Interviewer: The target is an IclR family transcriptional regulator from Eubacteriales.

Target sequence: MQLIDRALSALEILGKNLEGLSVSELSEALGIPASSTHRILSSLKANHFVLQDEETKRYRLGYKICGIAAGIAIGNVLTITARGPMKRLAEKIDRNVVLCVMERGAVMNLTCIERKDSNMYMVKIGYEMPLYSTSAGRVFAAYMERGEALSVLGEEQRTKTTPYTKTDLQELNDELERIRRDGYALIDEELQMGIQGVACPILDSFGEPAAALAFTTMKGSGEAELAEKIEELKKCAKEISEAIC

Starting minibinder: SDEERDIYKIISTALAIFNGLQVQKYAPGNKKLEKMVDELFKLAREADLEGFMKLNNEFHEEMLKAIDEAYDAQ

Predicted starting complex, target first:
Amino acid sequence: MQLIDRALSALEILGKNLEGLSVSELSEALGIPASSTHRILSSLKANHFVLQDEETKRYRLGYKICGIAAGIAIGNVLTITARGPMKRLAEKIDRNVVLCVMERGAVMNLTCIERKDSNMYMVKIGYEMPLYSTSAGRVFAAYMERGEALSVLGEEQRTKTTPYTKTDLQELNDELERIRRDGYALIDEELQMGIQGVACPILDSFGEPAAALAFTTMKGSGEAELAEKIEELKKCAKEISEAIC
Amino acid sequence: SDEERDIYKIISTALAIFNGLQVQKYAPGNKKLEKMVDELFKLAREADLEGFMKLNNEFHEEMLKAIDEAYDAQ
């Protein structure tokens, strides 16, 4: 009845008909005159909610509705898109694999693929973690504008939890440069003796980190084995990055 | 108010459309998920925010389960 209800119904119908519909097909499905349908579609097209094929004149769903939905539910987009790739990675490297996001200056684990026999069950979904001492946190910091990254790290209460924990801002800045260059972060016994954490960025189409993909492992597997797992992590992160664009 | 009701319809419809696209991409032909998307559209048209949010959460869980099942079957 109202114009808004008609516009929303048009979008619903197009979402169920991805190949597109003509004005007359939409008019029939909506139960309103072709002139009214054309006016609604013209407004939706002008605002990028629909697209019109130049040859067939059929209307189909535009990208703007998906962008609005992703802005509201980005966590759902990330978890759905990453699920398959994360399962393959976890099986291949035989490690728990974690998807992390940054919210309000803190790192949070969004979802995890767990291996049945893994002791690394210390993955806590929704738990806030610092940037300076986590592999995912350093990835997010490395991909920020550097002045902003150093400001955020400078505000953190940086505590040595092991003799190896990097807490000095100059040392952290050098680490961020290495991470940006190498495409991954390694936390080598900085949170717990004998434990290594590794993370890679999942980048959006602007080159900004939408998430980080991470695993932990026991130190002592050998450098070659760790290097192989890091390369698999990078490949998986790239696959997810391409899928969210 | 009527304006709040329209805002809820807009947001809910956008989410329902997005969920439907996810089913088509990651769980094509899954009738359970398709029915859930149809019900989400119904709740959006009714501006039933509480019902929509509950079913949307259930949809997300079922979607991940369907992805896991497809992976495990190969």

All structures and outcomes here come from prediction rather than measurement.

The first round changes the binder's phenylalanine 18 to leucine. What happens?

Designer: Predicted affinity rises, and this becomes the parent, the design that substitutions build on. Leu18, in helix 1, keeps target Ala69 and Val77 but gives up Cys66, while binder Gln22 gains target Ile80. The smaller side chain may let the helix settle better.

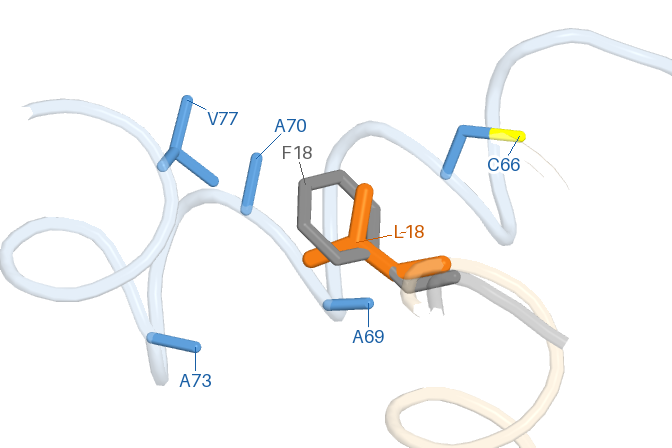
Phenylalanine 18 to leucine, with the old side chain gray, the new orange, and target residues, including Cys66, Ala69 and Val77, blue. Dashes in these pictures mark polar contacts in a single prediction; a bond that most other predictions lack is treated as absent in the text.

Interviewer: And tyrosine 26 to serine, in the same helix?

Designer: Predicted affinity falls, so tyrosine stays. Its ring rests against target Ile80, which serine hardly reaches, probably leaving that hydrophobic surface less covered.

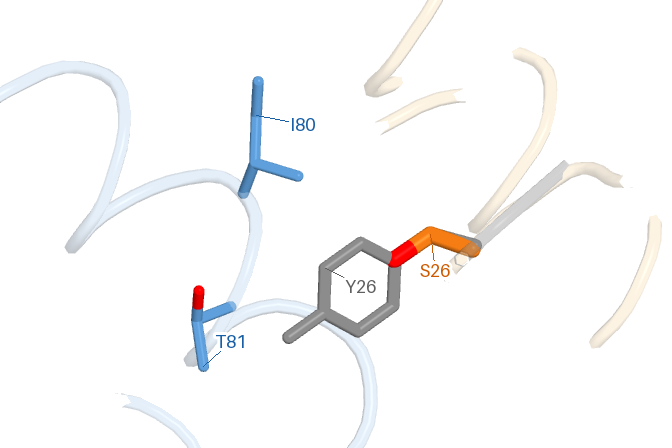
Tyrosine 26 to serine, beside target Ile80 and Thr81.

Interviewer: What about isoleucine 10 to tyrosine, alanine 14 to leucine and leucine 21 to serine together?

Designer: Predicted affinity falls sharply, and the parent stands. Tyr10 keeps target Leu8 but loses Ile4, and Leu14 trades target Ile65 and Ala69 for Ile68. Ser21 still meets target Leu18, with less nonpolar surface to offer. No single substitution can take the blame.

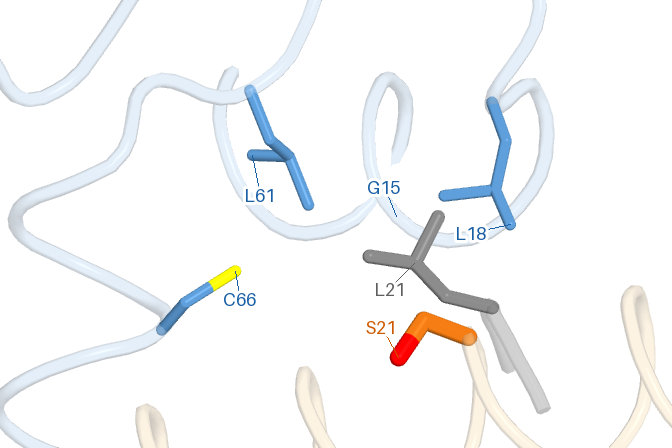
Leucine 21 to serine, near target Gly15, Leu18, Leu61 and Cys66.

Interviewer: Next come glutamine 22 to phenylalanine, methionine 63 to valine and tyrosine 71 to phenylalanine.

Designer: Together they raise predicted affinity, and all three carry forward. Phe22 adds target Val77 to its Ile80 contact, plausibly suiting that hydrophobic patch better than an amide. In helix 3, Val63 keeps target Ile80, while Phe71 stays against target Lys87 and Arg88 but loses a hydrogen bond to Glu91. The credit belongs to the set.

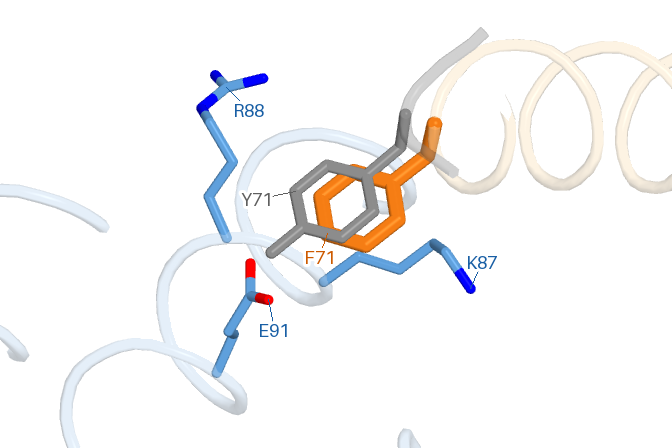
Tyrosine 71 to phenylalanine, with target Lys87, Arg88 and Glu91.

Interviewer: How does histidine 60 to asparagine fare, in helix 3?

Designer: Predicted affinity holds level, so the parent keeps histidine. Asparagine retains the hydrogen bond to target Asn76 but loses the ring's packing against Asn76, Thr79 and Ile80. That packing may contribute little overall.

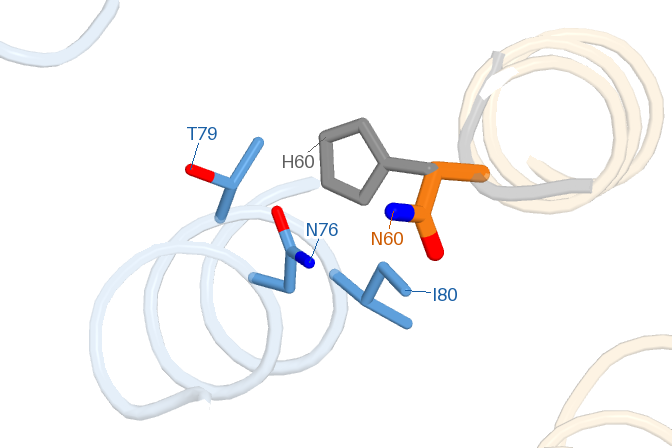
Histidine 60 to asparagine, beside target Asn76, Thr79 and Ile80.

Interviewer: And leucine 64 to phenylalanine, a turn along?

Designer: That lowers predicted affinity and is dropped. Both side chains touch target Thr79, Ile80 and Arg83, so the contacts offer little explanation. A rigid ring may fit there less comfortably than branched leucine.

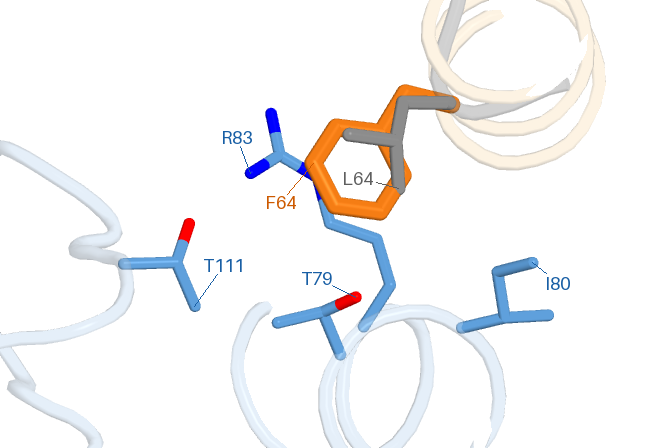
Leucine 64 to phenylalanine, among target Thr79, Ile80 and Arg83.

Interviewer: What comes of alanine 14 to valine, phenylalanine 41 to asparagine and phenylalanine 71 to glutamine?

Designer: A large fall in predicted affinity, so none is kept. Val14 exchanges target Ile65 for Ile68. Asn41, in helix 2, loses target Lys16, and Gln71 loses target Arg88. The rings probably cover the carbon stems of those charged residues, though this round cannot separate the effects.

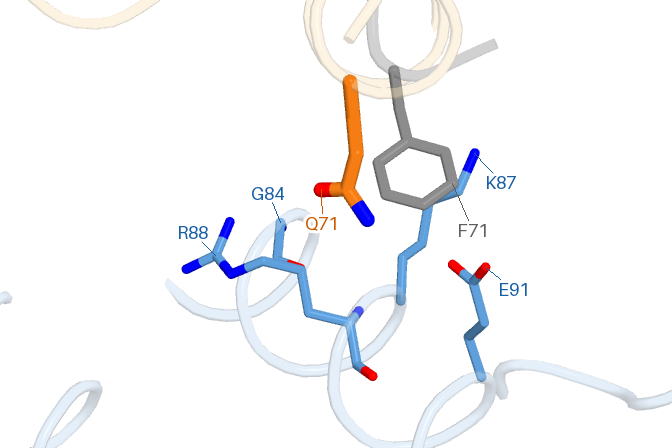
Phenylalanine 71 to glutamine, near target Lys87, Arg88 and Glu91.

Interviewer: What does leucine 64 to tyrosine do?

Designer: Predicted affinity falls steeply, and leucine remains. Tyrosine keeps the same target neighbours and even adds a hydrogen bond to Thr79. With both aromatics losing, I infer that this site prefers a smaller aliphatic shape.

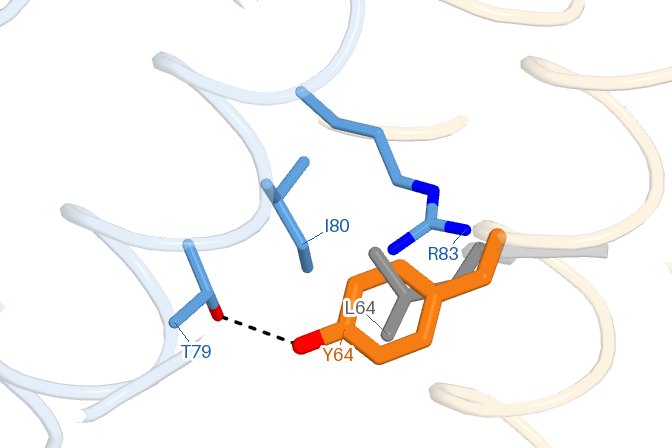
Leucine 64 to tyrosine, with target Thr79, Ile80 and Arg83.

Interviewer: Now alanine 14 to tyrosine, leucine 15 to arginine and tyrosine 26 to phenylalanine?

Designer: Predicted affinity falls a long way, leaving the parent in place. Tyr14 reaches target Ile68 and Ile72, and Phe26 adds target Thr81, but binder positions 14 and 15 both lose target Ala69. Arginine also brings charge to a hydrophobic patch, one possible cost among several.

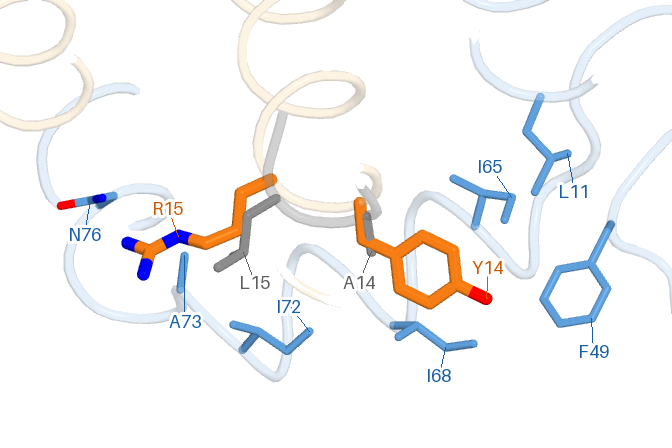
Alanine 14 to tyrosine and leucine 15 to arginine, near target Ile65, Ile68 and Ile72.

Interviewer: And aspartate 6 to tyrosine, early in helix 1?

Designer: Predicted affinity falls, so aspartate stays. It touches only target Ile4, whereas tyrosine also packs against Met1 and Asp5, hydrogen bonding to Asp5 and the Met1 backbone. Those added contacts do not explain the loss.

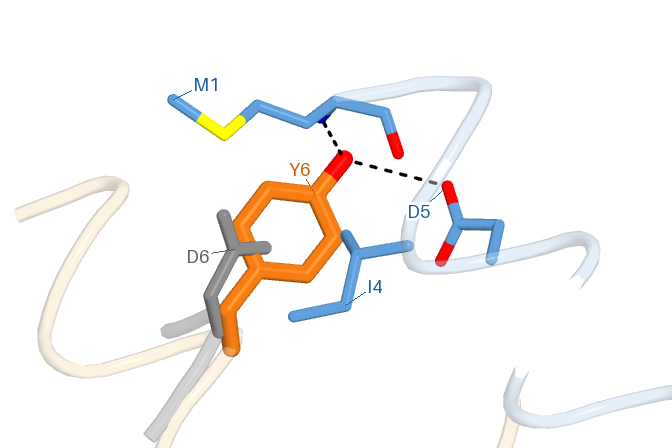
Aspartate 6 to tyrosine, beside target Met1, Ile4 and Asp5.

Interviewer: How about histidine 60 to leucine?

Designer: Predicted affinity rises, and Leu60 joins the parent. It gives up the hydrogen bond to target Asn76 and the contact with Thr79, yet still lies against Asn76 and Ile80. Since asparagine keeps that bond without benefit, nonpolar packing beside target Ile80 seems more valuable here.

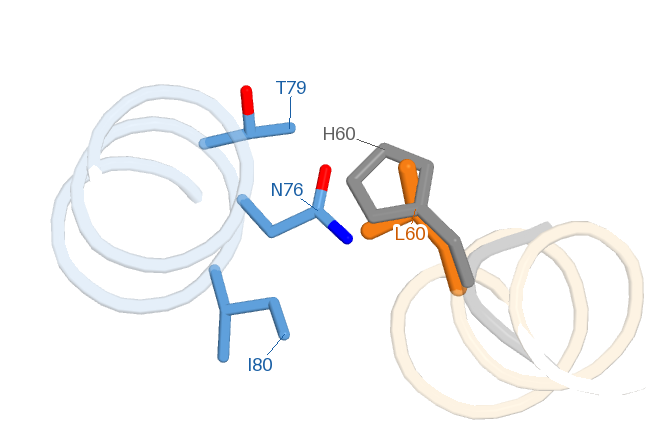
Histidine 60 to leucine, with target Asn76, Thr79 and Ile80.

Interviewer: What follows from isoleucine 67 to glutamine?

Designer: Little change in predicted affinity, so isoleucine is retained. Both lean on target Arg83, and glutamine adds a hydrogen bond to the target's Ile80 backbone. That bond may only repay the cost of taking the amide out of water.

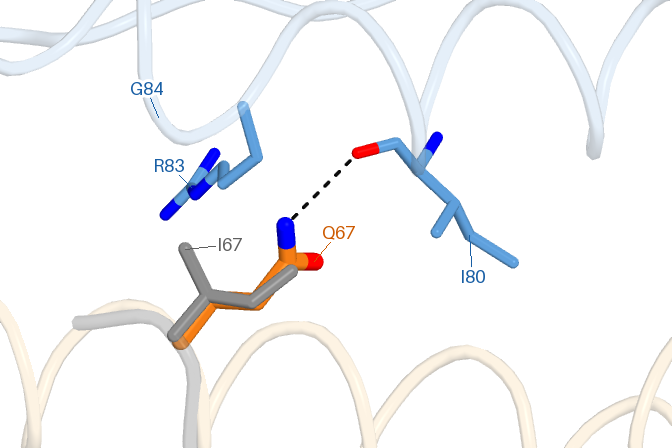
Isoleucine 67 to glutamine, near target Ile80, Arg83 and Gly84.

Interviewer: And returning phenylalanine 71 to tyrosine?

Designer: Predicted affinity is about the same, and Phe71 stays. The hydrogen bond to target Glu91 returns, while either ring lies along Lys87 and Arg88. The hydroxyl appears dispensable, suggesting that its removal does not drive the earlier combined gain.

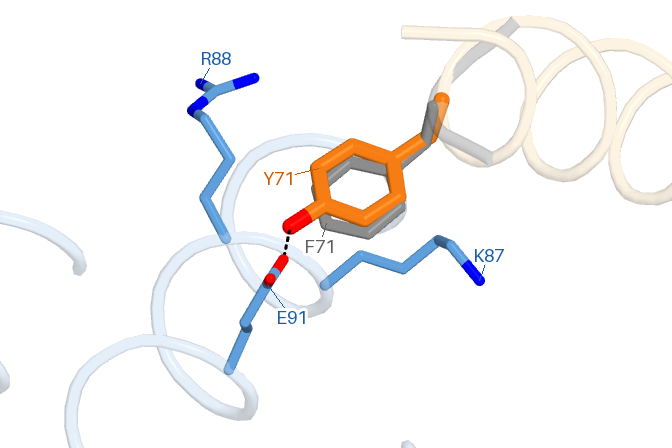
Phenylalanine 71 to tyrosine, beside target Lys87, Arg88 and Glu91.

Interviewer: In helix 1, what about isoleucine 11 to valine?

Designer: Predicted affinity hardly moves, and the parent is unchanged. Valine still reaches target Ile72, so isoleucine's extra carbon seems to add little.

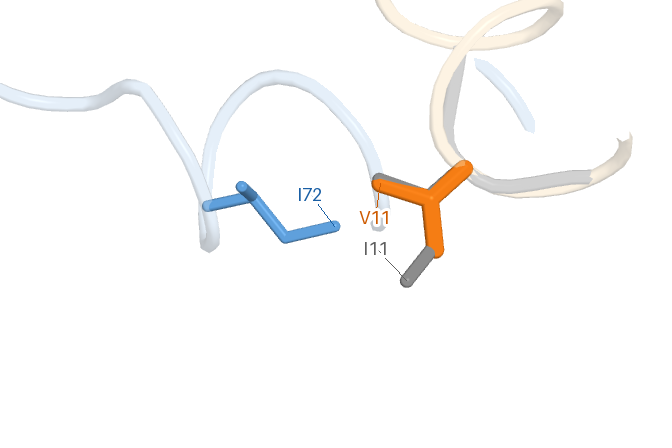
Isoleucine 11 to valine, next to target Ile72.

Interviewer: Then alanine 14 to phenylalanine, phenylalanine 59 to tryptophan and phenylalanine 71 to tyrosine?

Designer: The combination leaves predicted affinity level and is not adopted. Phe14 keeps target Ile65, loses Ala69 and gains Phe49 and Ile68. Trp59 reaches target Ile80, where Phe59 has no consistent target contact, and Tyr71 again bonds to target Glu91. So position 14 can apparently accept bulk, at least in this company.

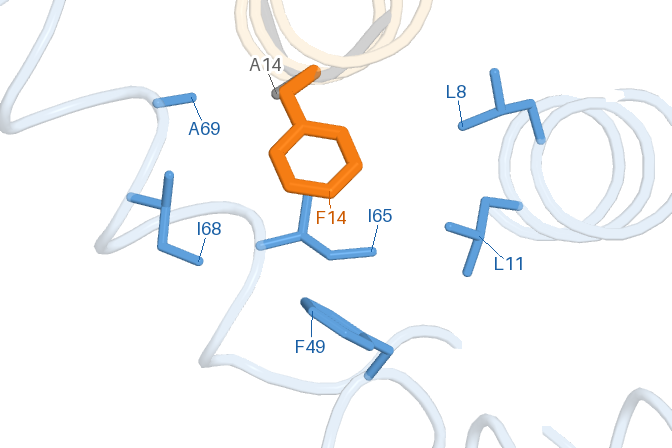
Alanine 14 to phenylalanine, among target Phe49, Ile65, Ile68 and Ala69.

Interviewer: What happens with aspartate 68 to arginine, in helix 3?

Designer: Predicted affinity falls heavily, so aspartate remains. Asp68 forms salt bridges with target Arg83 and Lys87, and arginine would presumably replace that attraction with repulsion. The variant cannot be placed reliably on the target, so its contacts are unknown.

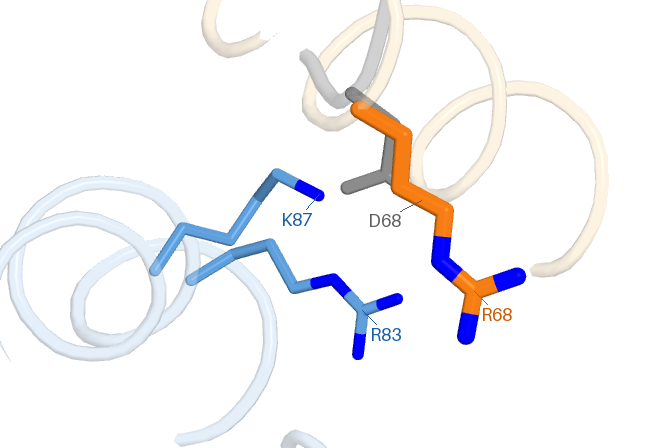
Aspartate 68 to arginine, overlaid on the parent's pose beside target Arg83 and Lys87.

Interviewer: And alanine 14 to phenylalanine, phenylalanine 59 to tryptophan and valine 63 to leucine?

Designer: Predicted affinity is essentially unchanged, and the parent stands. Phe14 again trades target Ala69 for Phe49 and Ile68. Trp59 and Leu63 touch target Ile80, but binder Leu64 loses it, and Leu60 loses target Asn76. Gains and losses may cancel.

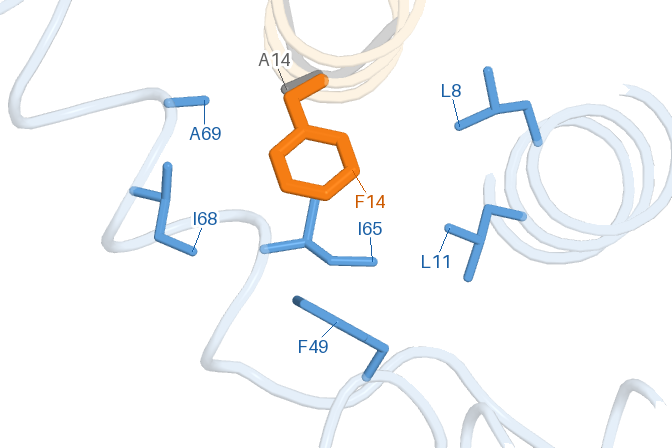
Alanine 14 to phenylalanine, with target Phe49, Ile65, Ile68 and Ala69.

Interviewer: Which design comes out best overall?

Designer: The one carrying phenylalanine 18 to leucine, glutamine 22 to phenylalanine, histidine 60 to leucine, methionine 63 to valine and tyrosine 71 to phenylalanine. Its predicted affinity is far above the starting design's, and its interface is modelled with confidence.

Final sequence: SDEERDIYKIISTALAILNGLFVQKYAPGNKKLEKMVDELFKLAREADLEGFMKLNNEFLEEVLKAIDEAFDAQ

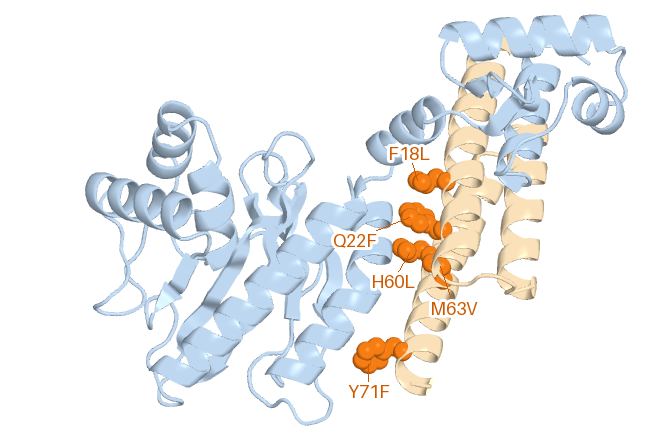
The final complex, with the target pale blue, the binder pale orange and side chains that differ from the start as orange spheres.

Interviewer: What does this target want from a binder?

Designer: The predictions favor hydrophobic cover around target Ala69, Val77 and Ile80. On the binder, that means leucine at 18, 60 and 64 and a ring at 26, with Phe22 and Val63 supported only in combination. Binder Ile10, Ala14, Leu15 and Leu21 extend the nonpolar face, and rings at 41 and 71 lie along charged target side chains, though their individual importance is unresolved.

Complementary charge is favored too, most clearly binder Asp68 facing target Arg83 and Lys87. Binder Lys9, Asp38, Arg45 and Asp72 make further modelled salt bridges with target Asp5, Lys16, Glu12 and Lys87, respectively.

The predictions argue against positive charge at binder position 68, aromatics at 64, serine at 26 and tyrosine at 6. Extra hydrogen bonds from positions 64, 67 and 71 bring no predicted gain, so shape and charge look like the better guides.